# A helical minibinder on the strands and loops of RuvA

The surface covered by this binder lay in the N-terminal part of RuvA, the Holliday junction branch migration subunit, here from Actinomycetota. Its strands offered valine and leucine side chains, and the adjoining loops supplied the chain's first residues, a pair of glycines and two acidic groups. The binder was an 83-residue miniprotein that laid two helices against this patch.

Target sequence: MISTVTGTIRSLSMDKLVIEVGGVGLSVLINPPTSAGLTLGSQSTLYTSLVVREDSLTLFGFLTEEVRNLFELVQTVSGVGPKVALSIMGALTPEDLARAISQEDTSAIERVPGIGKKGAQRMILELKGKLSDLSSSATYKGHQPPWREQLLSALVSLGFSPKESDSAISYVVNDLHGNDQDPASMELSELLKLALASGKSSRG

Starting binder sequence: GRRETLLRLYGILRPPLARYFAESPRRFLAAKAAGIDPRAVVPDGLRDIDPSLSDAEVEAAFERRFQRSARRLRRHFERLLAQ

All structures were computer models, and all effects on binding were predicted from them rather than measured.

At the start, the binder's first helix ran from target G22, G23 and V24, past M1, I2, L50 and L57, to V52, R53 and E54. The second helix also reached target L57 and directed arginines toward E54 and D55. Each candidate was made from the best design so far, called the template, and compared with it. Substitutions always refer to the binder.

## 1. R72N

With R72N in place, binding was expected to stay level with the template. Binder R72, on the second helix, had formed a salt bridge with target D55, whereas the shorter, neutral asparagine kept no steady contact. The bridge apparently contributed little, as is common for ion pairs exposed to water. The template remained unchanged.

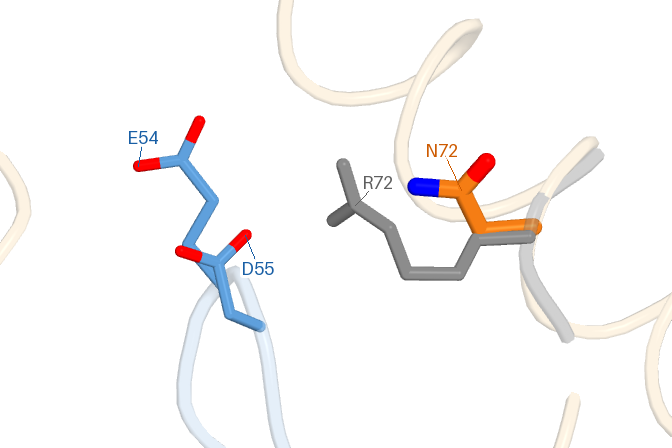
R72N is shown near target E54 and D55, with the old side chain in gray, the new one in orange and target residues in blue. Here and below, any dashes link polar atoms that lie close in one sampled model; the text counts only contacts that most of the models share.

## 2. L29Q

Under L29Q, predicted affinity moved upward. Neither leucine nor glutamine at this first-helix position made steady contact with the target, although binder R72 now also rested against target D55. A polar amide may have suited the local surroundings within the binder, but the contacts gave no clear explanation. This candidate became the template.

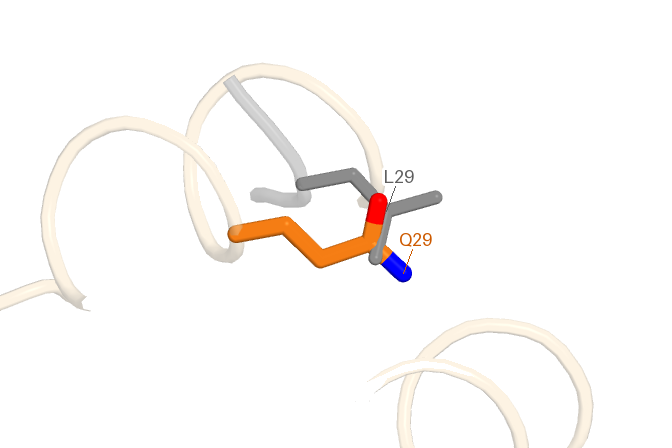
The close-up of L29Q has no target residue near enough to be drawn.

## 3. P15E

With P15E, the modelled association seemed to deteriorate. The first-helix proline had made no steady contact, while the glutamate leaned against target M1 and the pose shifted. Binder T5 gained packing with target G22, and binder R27 reached target F160 and hydrogen-bonded to the backbone of G159. Binder R65 lost its packing against target E54.

Proline constrains the backbone, so removing it may have changed how the helix met the surface. The added contacts brought no net benefit, and the template was kept.

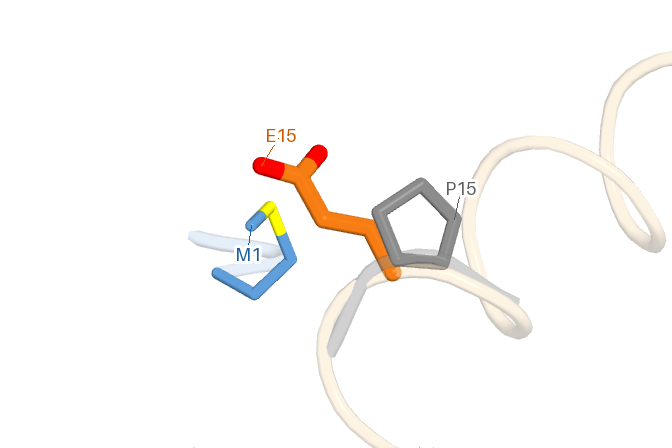
P15E appears beside target M1, with the old binder laid onto the new pose.

## 4. L13Q+Y20V+L73M

Once L13Q+Y20V+L73M was introduced, binding was expected to fall far below that of the template. Binder L13 had rested against target L50 and L57, Y20 against V52, R53 and E54, and L73 against L57. The candidate could not be placed reliably on the target, so its new contacts were unknown. A polar amide facing leucines and the loss of a broad ring were both plausible costs, but neither was isolated. The set was discarded.

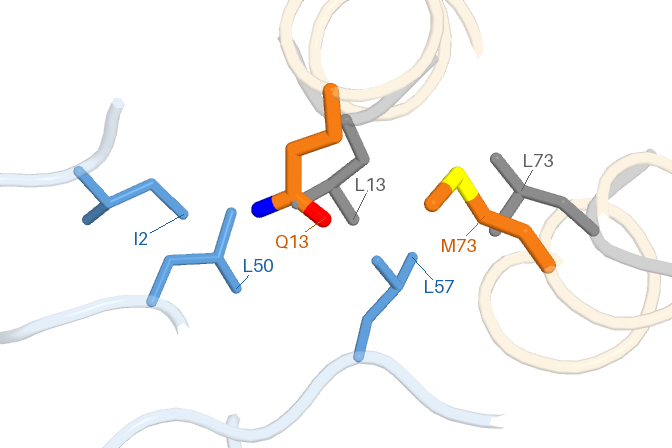
L13Q and L73M are drawn with target I2, L50 and L57, the variant laid onto the earlier pose.

## 5. L6Y+P16W+R68H

Under L6Y+P16W+R68H, predicted affinity dropped steeply. In the template, binder L6 touched target V24, P16 touched L50, and R68 formed a salt bridge with E54. No trustworthy pose emerged for the candidate. The large aromatic rings may have crowded the first helix off the strands, and a mostly neutral histidine would replace arginine poorly, although these effects could not be separated. The template stood.

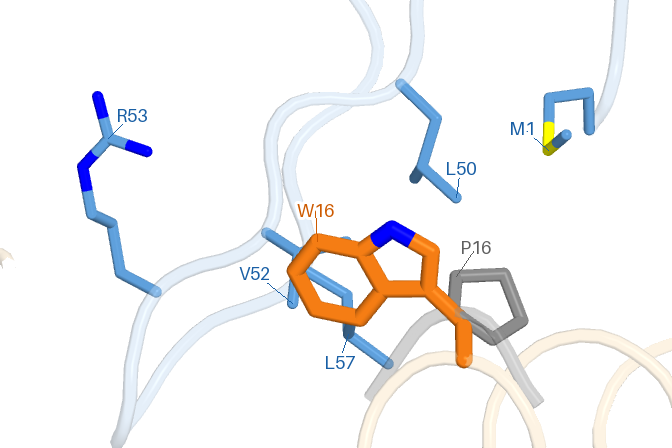
P16W is shown with target M1, L50, V52, R53 and L57, the variant laid onto the earlier pose.

## 6. R2I

With R2I, the association seemed to weaken in the model. Both arginine and isoleucine lay against target G23 at the start of the first helix, so the contacts did not explain the decline. Glycine offers no side chain for a branched hydrocarbon to grip, and arginine's reach or charge may have suited this loop better. R2 was retained.

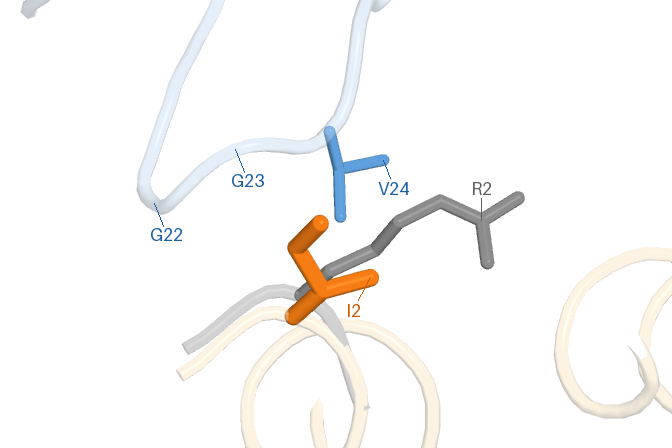
R2I is seen beside target G22, G23 and V24, with the old binder laid onto the new pose.

## 7. R68Y

For the R68Y candidate, binding was expected to decrease relative to the template. Binder R68 had paired with target E54 from the second helix, and the tyrosine found no steady partner. The ring evidently offered nothing to replace the attraction between opposite charges. The arginine stayed.

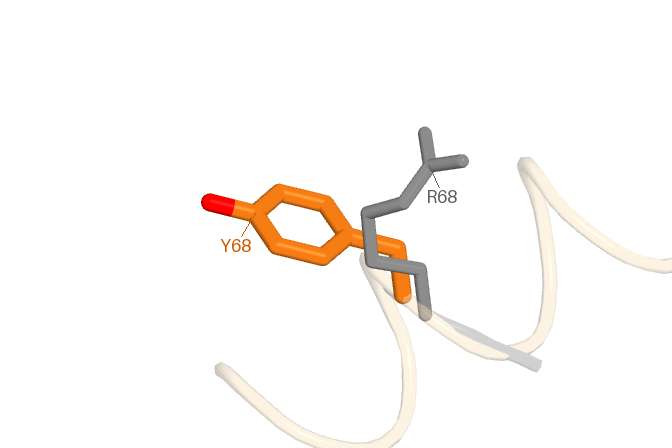
R68Y is shown with the old binder laid onto the new pose and no target residue within drawing range.

## 8. R65Y

Under R65Y, computed affinity moved sharply downward. Binder R65 had both lain against target E54 and formed a salt bridge with it. Tyrosine only grazed that glutamate, and binder R72 lost its packing against target D55.

Among the single arginine replacements on the second helix, this one cost the most. A long, flexible cation probably suited E54 by combining close fit with complementary charge. The template was kept.

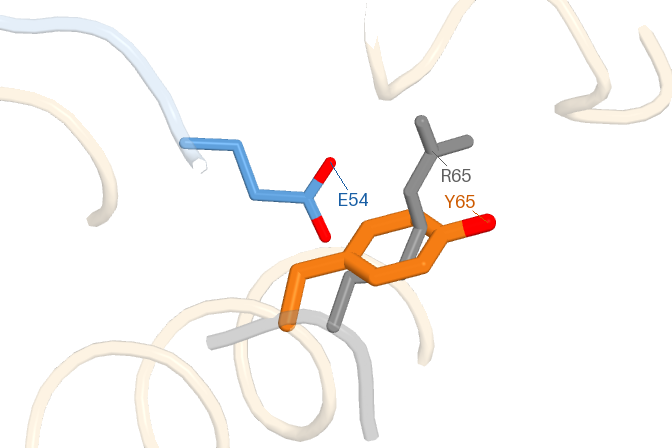
R65Y is drawn next to target E54.

## 9. R8I+P25L+R47T

With R8I+P25L+R47T, the predicted association seemed to improve. Positions 8 and 25 lay in the first helix and position 47 in a loop, and none made steady target contact before or after. Elsewhere, binder T5 gained packing with target G22, while R65 and R72 lost theirs with E54 and D55, respectively. The R65 salt bridge survived.

These small changes did not account for the gain, which may have arisen through the binder's own fold. All three substitutions entered the template together.

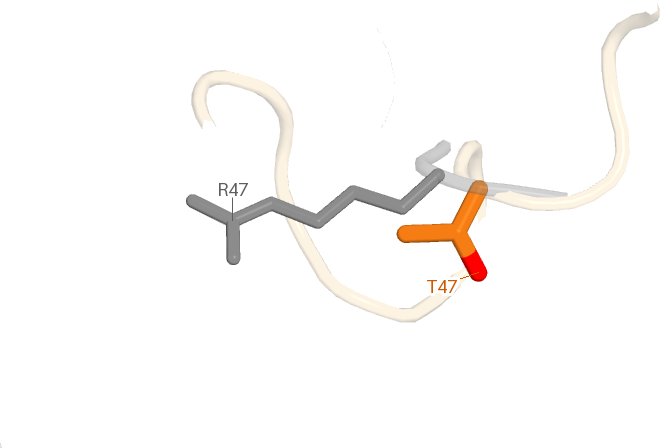
The view of R47T contains no target residue, none being close enough to draw.

## 10. R2K+P16A+L73D

Once R2K+P16A+L73D was applied, binding was expected to decrease greatly. Binder R2 had rested against target G23, P16 against M1 and L50, and L73 against L57. Each replacement made only faint contact: lysine with G22, G23 and V24, alanine with L50 and V52, and aspartate with L57. A carboxylate beside a leucine was a likely liability, since it would shed water without gaining a partner, but no substitution was tested alone. The candidate was dropped.

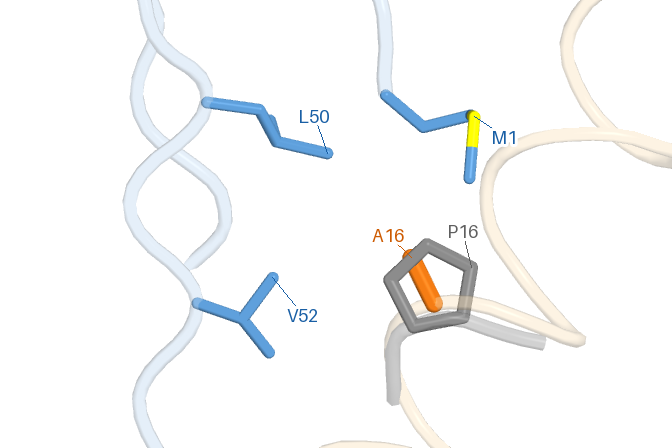
P16A is shown with target M1, L50 and V52.

## 11. L13K+Y20D+G45R

Under L13K+Y20D+G45R, predicted affinity fell a long way, and the model gave no dependable placement. In the template, binder L13 covered target L50 and L57, Y20 spanned V52 through E54, and loop residue G45 just brushed E54. Lysine would bring charge to a nonpolar patch, while aspartate would remove the ring and put an acid near target E54. Either could have been damaging, and the effect of G45R was unresolved. Nothing was carried forward.

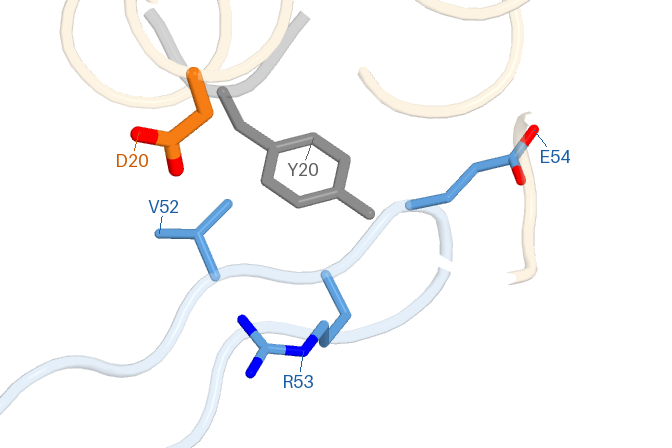
Y20D appears with target V52, R53 and E54, the variant laid onto the earlier pose.

## 12. P16F+F21Y+R65L

With P16F+F21Y+R65L, the modelled association seemed to deteriorate severely. Binder F16 kept the proline's contacts with target M1 and L50 and added V52. Y21 merely skimmed V52 and E54, where phenylalanine had sat firmly against E54. L65 touched E54 but could not form the salt bridge.

The pose shifted. Binder R68 and R72 gained packing with target E54 and D55, respectively, and R72 hydrogen-bonded to the E54 backbone. However, binder I12 lost target I2, and L13 lost both L50 and L57. Bulk at position 16 may have levered the helix away from these nonpolar partners, with the missing bridge adding to the cost. The template was retained.

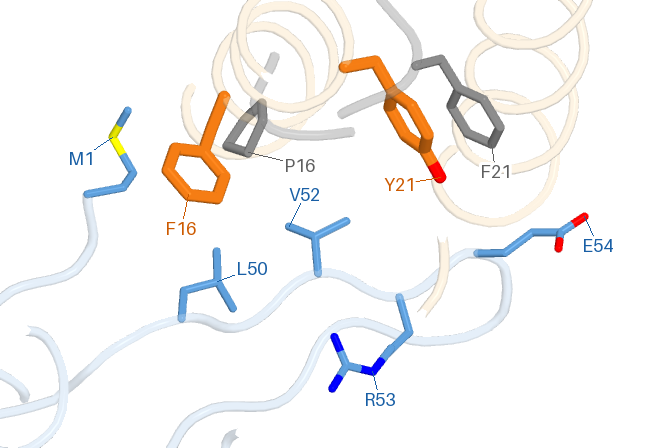
P16F and F21Y are drawn with target M1, L50, V52, R53 and E54.

## 13. L9V+R19S+L73R

For L9V+R19S+L73R, binding was expected to be far weaker than the template's. Binder L9 had nestled against target V24 and L26, R19 had lightly touched M1, and L73 had met L57. The candidate's position on the target was too uncertain to assign contacts. Valine has less reach than leucine, and arginine would again place a charge by target L57, though the blame could not be apportioned. The set was not adopted.

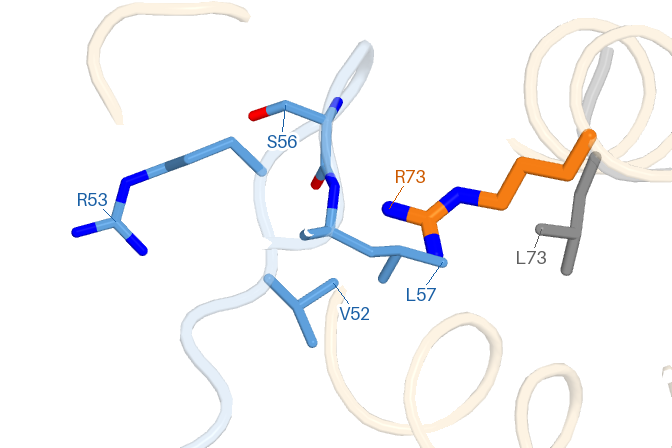
L73R is shown with target V52, R53, S56 and L57, the variant laid onto the earlier pose.

## 14. P16A+Y20F+E78A

Under P16A+Y20F+E78A, predicted affinity moved upward. Binder F20 preserved the tyrosine's contacts with target V52, R53 and E54, suggesting that the hydroxyl was dispensable. A16 only grazed M1, L50 and V52, a looser fit than proline's. Position 78, on the second helix, had no steady contact in either form. Binder T5 lost packing with target G22, and L9 with V24.

No new firm contact explained the gain, although alanine's preference for helices may have helped. The result also suggested that P16A alone was not responsible for the decline in candidate 10. This candidate became the template.

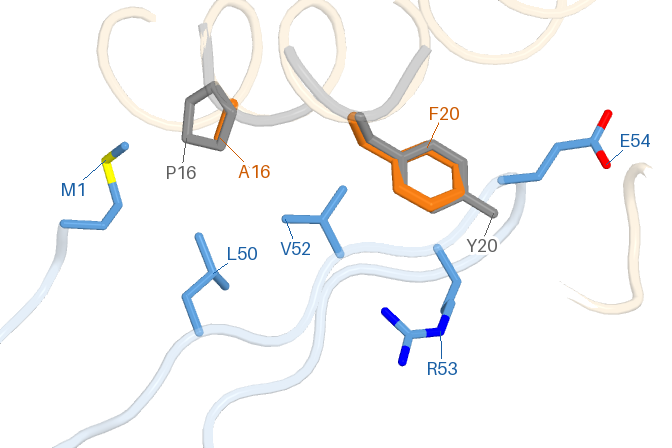
Y20F and P16A are seen with target M1, L50, V52, R53 and E54.

## 15. G1L+A16L+F21H

With G1L+A16L+F21H, the predicted association seemed to worsen greatly. At the binder's tip, leucine settled against target G22, which glycine had scarcely reached. L16 made firmer contact than alanine with target M1, and H21 still lay against E54, as phenylalanine had. Yet binder L13 lost target L50, and L73 lost L57. As in candidate 12, a larger residue at position 16 accompanied lost leucine packing, consistent with crowding but not proof of it. The template stayed.

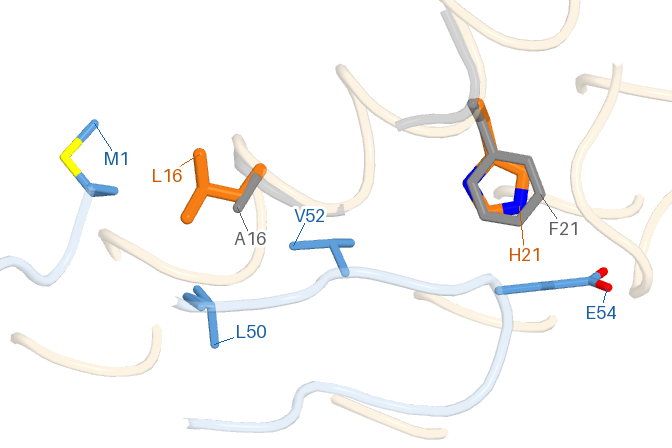
A16L and F21H are drawn with target M1, L50, V52 and E54.

## 16. L6M+L9A+R72M

Once L6M+L9A+R72M was introduced, binding was expected to decrease steeply, and no credible pose was obtained. In the template, binder L6 rested on target V24, L9 lightly touched I2, V24 and L26, and R72 skirted E54 and D55. Because R72N had been tolerated earlier, the changes facing V24 were the likelier cause, perhaps through a gap left by alanine. The candidate was set aside.

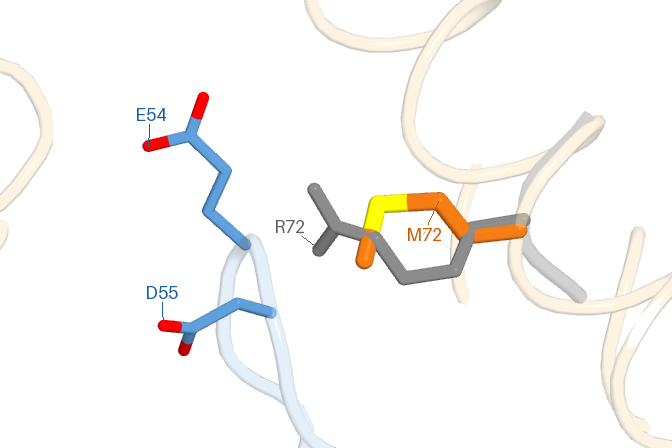
R72M is shown with target E54 and D55, the variant laid onto the earlier pose.

## The resulting design

The best design was candidate 14, which carried R8I+P16A+Y20F+P25L+L29Q+R47T+E78A. It was predicted to bind far better than the starting binder, and its interface was modelled with confidence. Of the substituted positions, only 16 and 20 had made steady contact with the target.

Final binder sequence: GRRETLLILYGILRPALARFFAESLRRFQAAKAAGIDPRAVVPDGLTDIDPSLSDAEVEAAFERRFQRSARRLRRHFARLLAQ

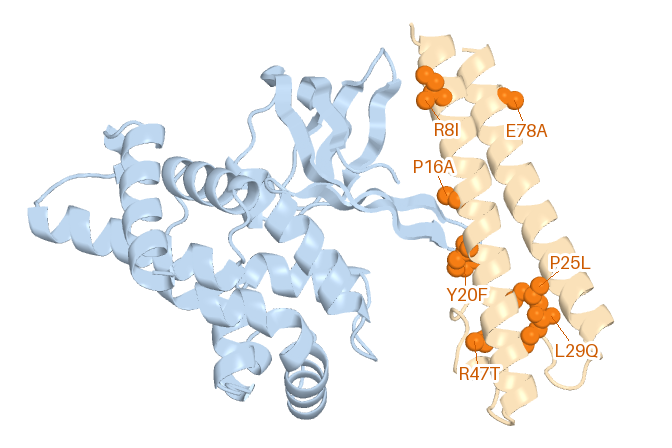
The whole final complex has the target in pale blue, the binder in pale orange and side chains differing from the start as orange spheres.

## What this surface favored

The predictions favored a nonpolar face over the target's strands: binder L6 against V24 with L9 nearby, I12 against M1 and I2, L13 against L50 and L57, and L73 against L57. Binder F20 supplied a ring across target V52 through E54, with F21 alongside E54. Position 16 appeared to need a compact residue, alanine or proline. These preferences came from retained contacts and combined substitutions, so they were not established individually.

Single substitutions supported R2 beside target G23, P15 in the first helix, and arginines at 68 and especially 65 for target E54, although R68 had no steady contact in the final model. The bridge to target D55 appeared optional. Binder T5 and S69, never varied, offered hydrogen bonds to the backbones of target G22 and E54.

The predictions disfavored candidates with polar or charged groups facing target L50 and L57, bulk at binder position 16, or no ring at position 20. They favored preserving the leucine packing and the R65 salt bridge over adding contacts at their expense.